Designing a nanobody against a YCII-related domain-containing protein

The target, a YCII-related domain-containing protein from Pseudomonadota: MLYASFARVRPDKVDKLQAWLAELMRRRAEVLESFRQEGTREEQAYLLPDGQGFVLVHITDADDSDQANAAYETSSLPIDIEHHAMLEECLAERLPLRPSYRCTAAGD

The starting nanobody, numbered sequentially rather than by an antibody scheme: QVQLVESGGGLVQAGGSLRLSCAASGYTVSDYNMGWFRQAPGKEREGVAAMTRSTGSQLYADSVKGRFTISRDKGKNTVYLQMDSLKPEDTATYYCAAYDYSWWPGFIDHWGQGTQVTVSS

Computed backbone of the complex, before any changes:
Amino acid sequence: MLYASFARVRPDKVDKLQAWLAELMRRRAEVLESFRQEGTREEQAYLLPDGQGFVLVHITDADDSDQANAAYETSSLPIDIEHHAMLEECLAERLPLRPSYRCTAAGD
Amino acid sequence: QVQLVESGGGLVQAGGSLRLSCAASGYTVSDYNMGWFRQAPGKEREGVAAMTRSTGSQLYADSVKGRFTISRDKGKNTVYLQMDSLKPEDTATYYCAAYDYSWWPGFIDHWGQGTQVTVSS
Repeated sequence: MLYASFARVRPDKVDKLQAWLAELMRRRAEVLESFRQEGTREEQAYLLPDGQGFVLVHITDADDSDQANAAYETSSLPIDIEHHAMLEECLAERLPLRPSYRCTAAGD
Repeated sequence: QVQLVESGGGLVQAGGSLRLSCAASGYTVSDYNMGWFRQAPGKEREGVAAMTRSTGSQLYADSVKGRFTISRDKGKNTVYLQMDSLKPEDTATYYCAAYDYSWWPGFIDHWGQGTQVTVSS
């Protein structure tokens, strides 16, 4: 199931966050180990510009977002610890958006 | 206003036990994913235990599996961390945290102020 989240990026941390996202792409094997713990199949992240700065748009395909989040929060993998610290430094506020439209072919 | 208050920390000998409590106000503990985090001086904060709101599933960091147990009491609106077989390495400030389903990894909605746990040899 697809899950999306949105957060305002602190204005002085955009370059740092962008460099971290590029680092995640270089450390693919570690990211895949994190996915295995979470039950995640895919994720994408976008830095969306607007008139006020940037919004981080994160999209995840996982079986259960609560389980995936709990696995991430309790992970001892170095990449997850680094990711946690980077997001705490770079993100200002979460934007509590919900889908205006959602459709899935998956049975439920 | 959501507030989380930790208690139950203290000094304990290695091999001993402590039970931490996290009293919540301004919301019901079953409406959030709940977690316990810890931070030792000079180290990054790390998650040690989590409980999912939907199923009450429990997850643990590898360093505490089999020794720590997270639980909740809906009637008291409280989340607990039972810590057994404590080791000096468990010495840290322990924080309770709450977060909802609209998350990006690592963004916690609400934190407590923390309670100190010190494990002596």

The site spans a target helix carrying Asp66, Asn69 and Glu73, and neighbouring strands bearing Ser5, His58 and Arg94. The binder's CDR1 and CDR2 loops meet the helix, while CDR3 reaches across to the strands. No binder here has been made or assayed; all structures and binding effects are predictions. Each candidate mutates the best design so far, the incumbent, and is compared with it.

1. What do N33D, D100Y and D109N do together? In CDR1, Asn33 hydrogen-bonds to the target's Asp66, and in CDR3, Asp100 and Asp109 form salt bridges with its Arg94. The combination is predicted to be very harmful, and no reliable binding pose emerges. Placing an acid beside Asp66 while removing Arg94's partners plausibly costs electrostatic attraction, though the effects cannot be separated.

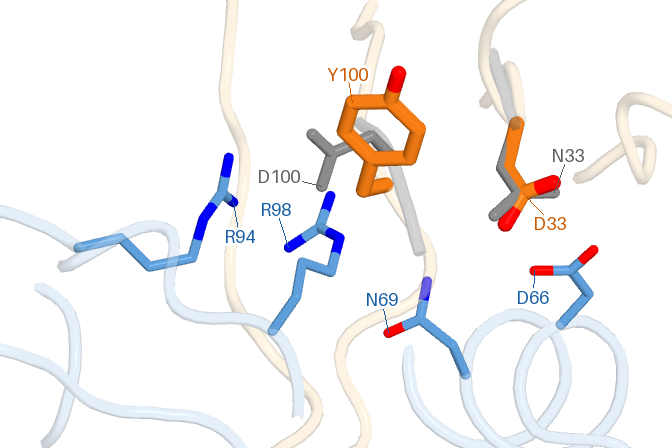
D100Y and N33D laid onto the earlier pose near target Asp66 and Arg94, with old side chains gray, new ones orange and target residues blue. Throughout, dashed lines are the polar contacts of just the one model drawn; the text goes by what most predictions agree on, which may be fewer bonds.

2. How does T52H fare, given that Thr52 in CDR2 rests against the target's Asp66? It is predicted to be strongly harmful, leaving the placement of the binder uncertain. The larger ring may be hard to accommodate in this design, but there are no dependable contacts to confirm that.

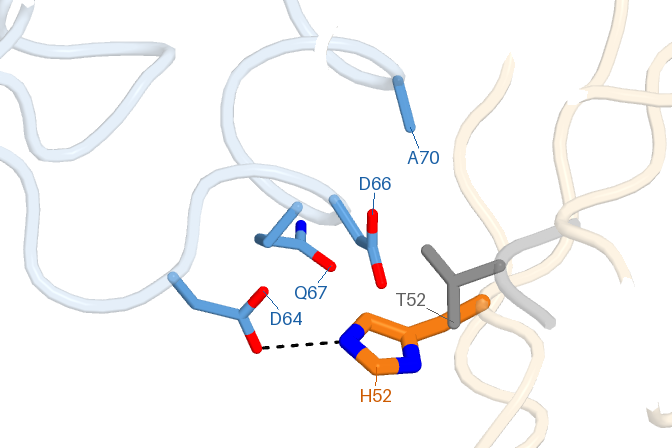
T52H beside target Asp64, Asp66 and Gln67.

3. What follows from Y99W, G106W and D109P, all in CDR3? Tyr99 grazes the target's Asn69, Ala70 and Glu73, the Gly106 backbone hydrogen-bonds to its Glu73, and Asp109 pairs with its Arg94. The set is predicted to be harmful, with no trustworthy pose. Added bulk, the loss of a flexible glycine and a rigid proline could each distort the loop.

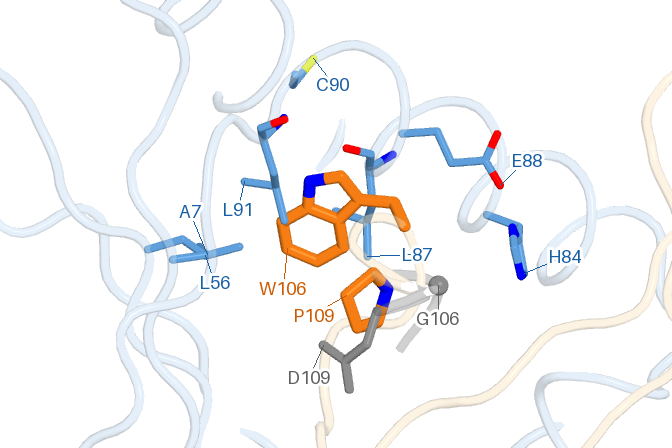
G106W and D109P laid onto the earlier pose near target Leu56, Leu87 and Leu91.

4. Does I108V matter, when Ile108 in CDR3 only brushes the target's Glu73? Removing this one carbon is predicted to be harmful, and the complex no longer settles convincingly. So light a contact does not explain the result; perhaps isoleucine supports the loop's own shape.

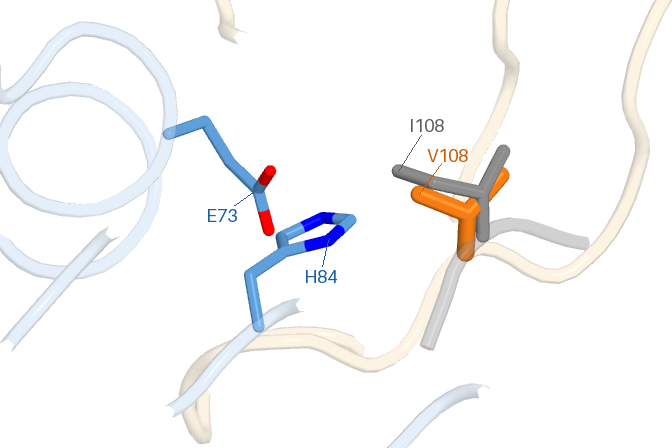
I108V near target Glu73 and His84.

5. What about Y101H, W104A and D109Y in CDR3? Tyr101 has no lasting contact, Trp104 lies against the target's Ser5, Leu56, His58, Leu87 and Leu91, and Asp109 bridges to its Arg94. The trio is predicted to be harmless but brings no gain, so the incumbent stays. His101 remains free, Ala104 just reaches the target's Asn69, and Tyr109 skims its Arg94. Apparently neither the tryptophan's packing nor that salt bridge is indispensable in this setting.

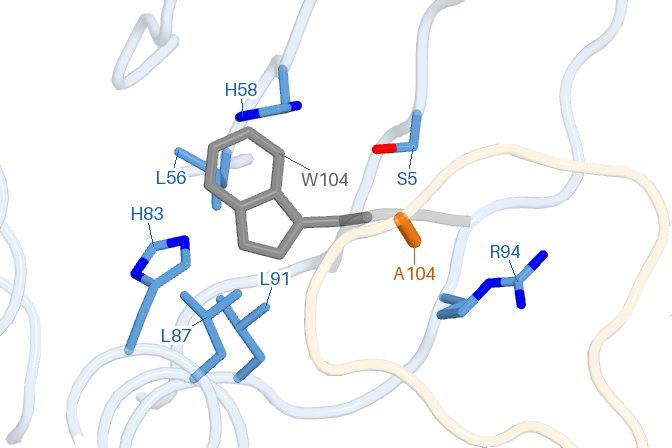
W104A near target Ser5, Leu56, His58 and Leu87.

6. What happens with S102Y, where CDR3's Ser102 lightly touches the target's Arg94? The prediction is of a harmless change, roughly level with the incumbent, and it is not kept. Tyr102 packs against the target's Tyr3, Ser65 and Arg98, while the binder's Trp103 trades target Ala68 for Arg94. There seems to be room for a ring, but extra contact brings no clear benefit here.

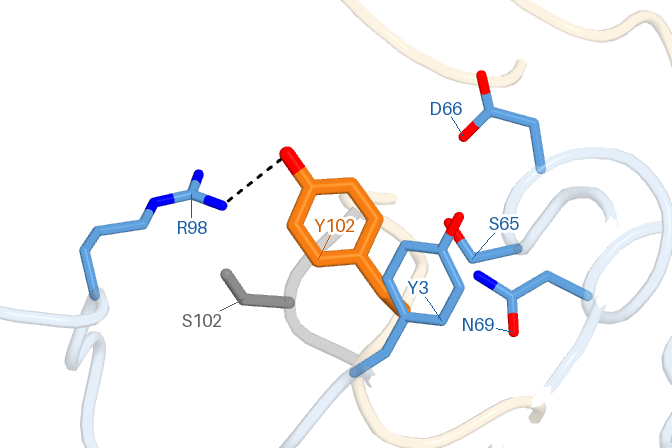
S102Y near target Tyr3, Ser65 and Arg98, with the old binder laid onto the new pose.

7. How does the interface respond to A50W with G106W? Ala50 in CDR2 sits against the target's Ala70, and Gly106 offers its backbone to the target's Glu73. The pair is predicted to be severely harmful and yields no credible pose. Both small residues lie close to the helix, so crowding is a reasonable guess, though neither mutation is tried alone.

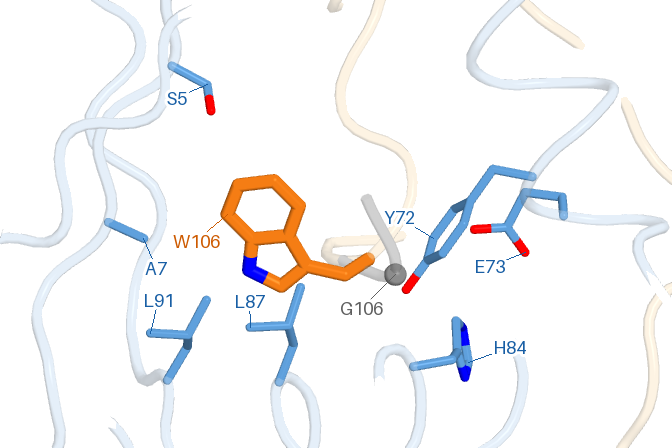
G106W near target Tyr72, Glu73 and Leu87.

8. And T52L with F107Y? Thr52 contacts the target's Asp66, while Phe107 in CDR3 lies along its Leu91, Ala92, Glu93 and Arg94. Together they are predicted to be very harmful, with the docking left unresolved. Leucine brings a greasy group to an acid and tyrosine may bury a hydroxyl, so either could be responsible.

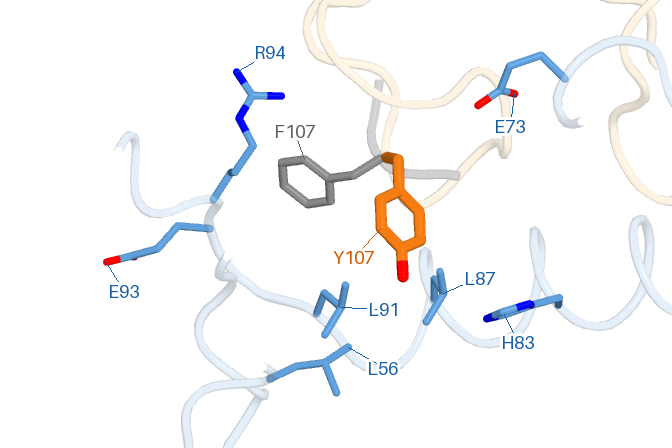
F107Y laid onto the earlier pose near target Leu91, Glu93 and Arg94.

9. What comes of Y99K and Y101S? Tyr99 makes only glancing contact with the target's helix, and Tyr101 makes none that persists. This candidate is predicted to be helpful and becomes the incumbent. Lys99 hydrogen-bonds to and packs against the target's Asn69, Ser101 stays free, and the binder's Asn33 shifts its hydrogen bond to the backbone of target Asp66. A flexible amine may suit this polar, acidic helix, although shedding the ring at binder position 101 could also contribute.

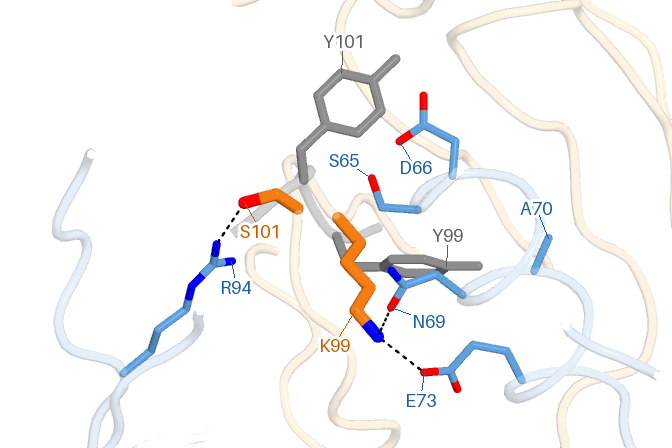
Y99K and Y101S near target Asp66, Asn69 and Glu73.

10. What does W104F alone do? Trp104 now rests on the target's Ser5, Ala7, Leu56, His58 and Leu87. The smaller ring is predicted to be helpful and is carried forward. Phe104 makes a backbone hydrogen bond to the target's Ser5 and packs against its Glu38, Thr60, Ala68, Asn69 and Tyr72. The binder's Ser101 now hydrogen-bonds to target Ser65 and Asp66, while its Trp103 gives up some packing. Phenylalanine seems to let the loop reseat between strand and helix.

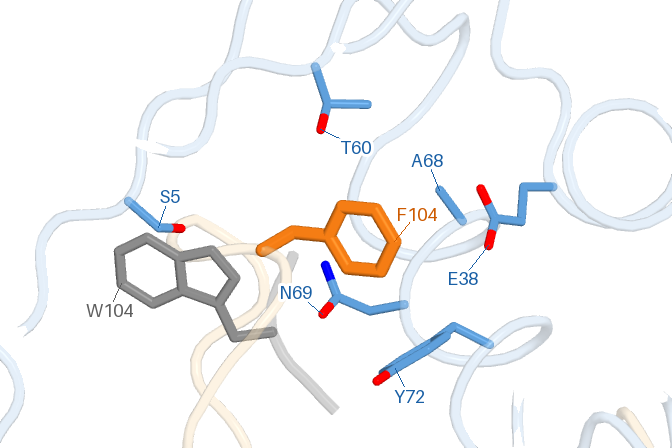
W104F near target Ser5, Thr60 and Tyr72, with the old binder laid onto the new pose.

11. How does T52H behave on this incumbent, where Thr52 still touches the target's Asp66? Again it is predicted to be strongly harmful. This time a pose is available: His52 hydrogen-bonds to the target's Asp64 and packs against its Asp64, Asp66 and Gln67. The binder's Ser54 loses its bond to Asp66 and its Leu59 leaves Gln67, but these exchanges do not clearly explain so large a setback.

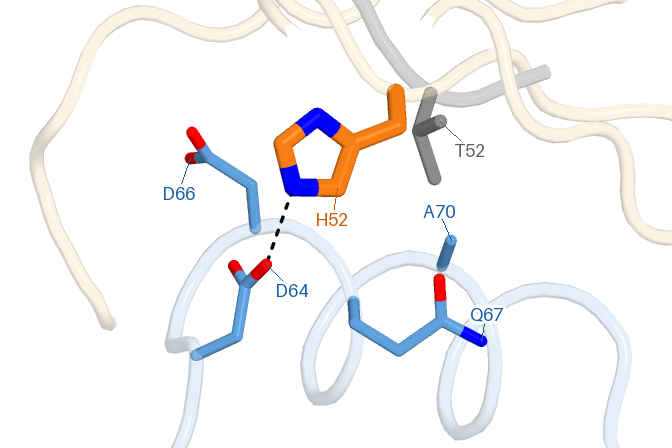
T52H among target Asp64, Asp66, Gln67 and Ala70.

12. What is the effect of P105D in CDR3? Pro105 packs on the target's His58, Tyr72 and Leu87, and its backbone hydrogen-bonds to target Ser5. The mutation is predicted to be very helpful, giving a new incumbent. Asp105 forms a salt bridge with the target's Arg94, while the binder's Asp100 and Ser102 engage target Arg98. The likely benefit is an acidic partner for each arginine, perhaps aided by freeing the backbone from proline.

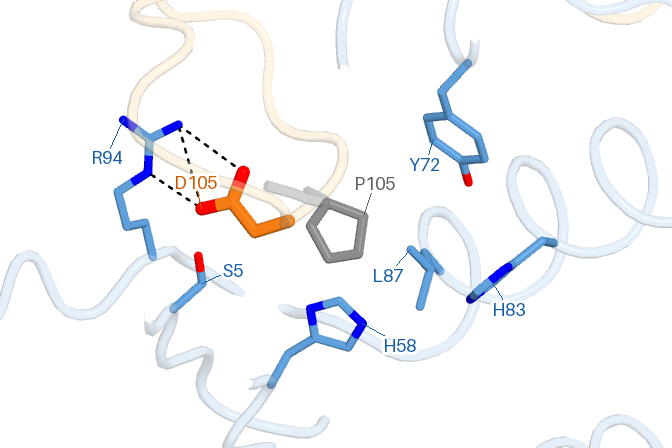
P105D near target His58, Tyr72 and Arg94.

13. What changes with S101G? Ser101 hydrogen-bonds to the target's Asp66 and, through its backbone, to target Ser65 and Asn69. Glycine is predicted to be harmless, an even trade that is not adopted. The backbone bonds survive while the side-chain contacts go, as does the bond from binder Ser54 to Asp66. The main chain appears to do the useful work here.

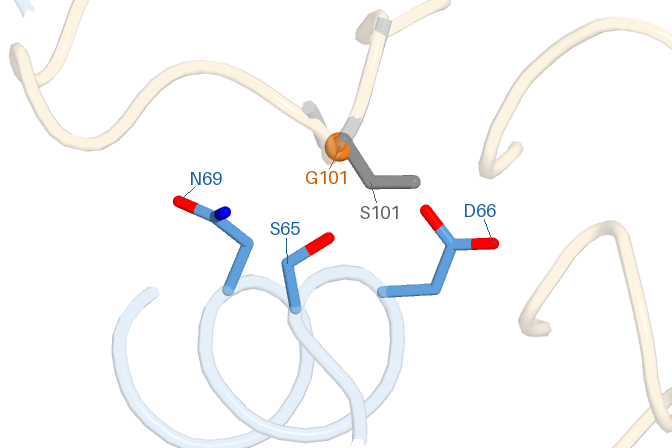
S101G beside target Ser65, Asp66 and Asn69.

14. Where does D100T lead, with Asp100 now paired to the target's Arg98? It is predicted to be harmful. Thr100 merely brushes the target's Arg94, and the binder's Ser101 stops packing on target Asn69. As this is a lone mutation, the lost charge pair is the likeliest cause.

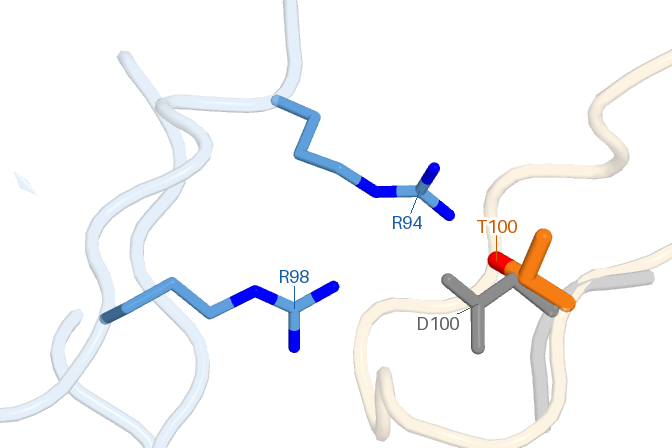
D100T near target Arg94 and Arg98.

15. What if T52H, S101G and S102Y come together? Thr52 touches the target's Asp66, Ser101 bonds to its Ser65, Asp66 and Asn69, and Ser102 bonds to its Arg98. The combination is predicted to be helpful and takes over as incumbent. His52 hydrogen-bonds to target Asp64, the Gly101 backbone holds Ser65, Asp66 and Asn69, and Tyr102 packs on target Tyr3 and Arg98. None of these mutations helped alone on the designs where it was tried, so the gain probably depends on context; glycine may give the neighbouring rings room to settle.

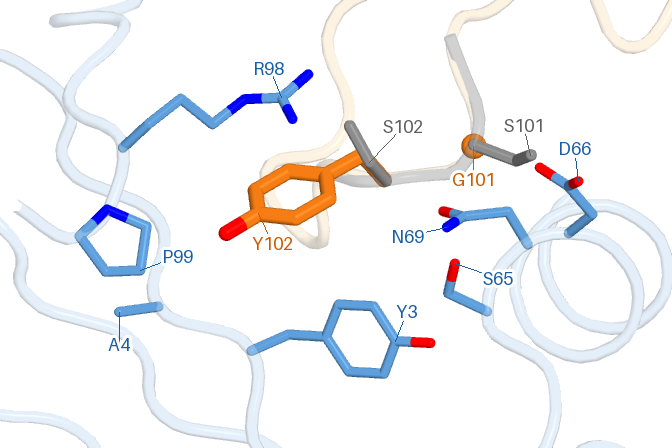
S101G and S102Y near target Tyr3, Ser65, Asp66 and Arg98.

16. How do N33L, G101S and Y102R compare? Asn33 bonds to the backbone of target Asp66, Gly101 holds the same helix, and Tyr102 lies against target Tyr3 and Arg98. The candidate is predicted to be very harmful and has no dependable pose. Leucine cannot make asparagine's side-chain bond, and arginine may be repelled by Arg98. Serine served at binder position 101 before, though with different neighbours.

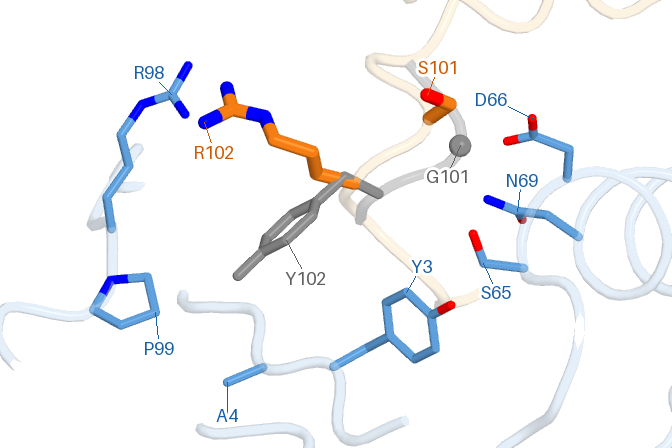
Y102R and G101S near target Tyr3, Asp66 and Arg98.

17. What results from N33R, R53K and G101K? Asn33 and Gly101 both hydrogen-bond to the target's Asp66, and Arg53 in CDR2 forms a salt bridge with it. A strongly harmful effect is predicted. Arg33 does gain salt bridges to target Asp66 and Glu73, but Lys53 loses steady contact and Lys101 only packs on Asp66, without the backbone bonds. The binder's His52 and Tyr102 also lose holds on target Asp64 and Tyr3, respectively. New charge pairs apparently cannot make up for a disrupted close fit.

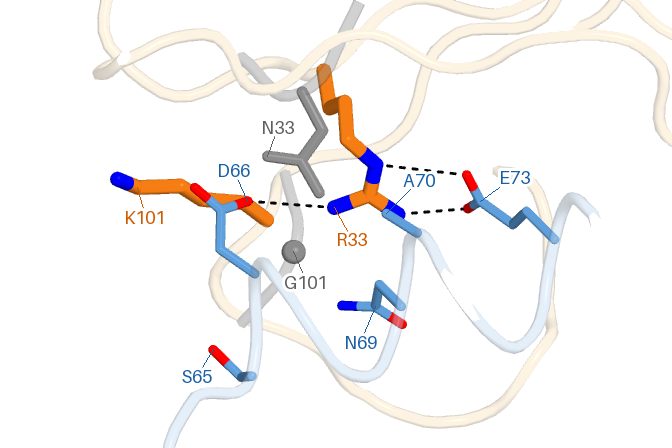
N33R and G101K near target Asp66, Asn69 and Glu73.

The best design overall is candidate 15, which carries T52H, Y99K, Y101G, S102Y, W104F and P105D relative to the start. It is predicted to bind far better, with a confidently modelled interface.

Its sequence: QVQLVESGGGLVQAGGSLRLSCAASGYTVSDYNMGWFRQAPGKEREGVAAMHRSTGSQLYADSVKGRFTISRDKGKNTVYLQMDSLKPEDTATYYCAAKDGYWFDGFIDHWGQGTQVTVSS

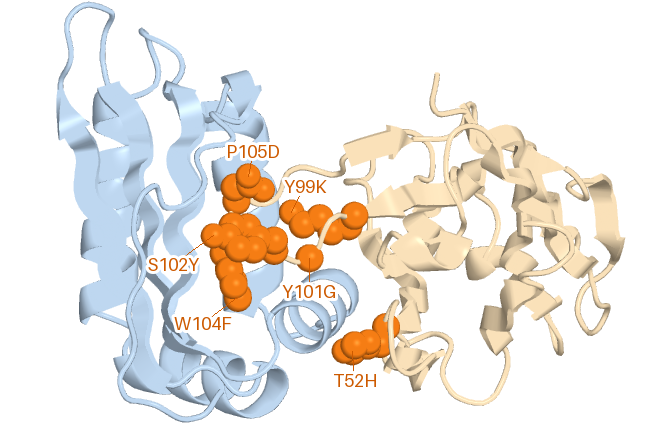
The final complex, with the target pale blue, the binder pale orange and side chains that differ from the start as orange spheres.

What does this target want from a binder? The predictions favor acids in CDR3 facing its arginines: Asp105 for Arg94, with Asp109 alongside, and Asp100 for Arg98. They favor phenylalanine over tryptophan at binder position 104, near target Thr60 and Ala68, with Trp103 and Phe107 covering the adjacent strands and loop.

Along the target's helix, they favor polar partners for Asp66 at binder positions 33 and 53, and glycine or serine at 101, whose backbone can bond to Ser65 and Asn69. Lys99 arrives in a favorable pair, though it ends up near the like-charged target Arg94. His52 is favored only in company with Gly101 and Tyr102.

The predictions disfavor neutralizing binder Asp100 or shortening Ile108. More tentatively, since these come from combined mutations, they argue against replacing Asn33, putting tryptophan at 50 or 106, and adding positive side chains at 101 or 102.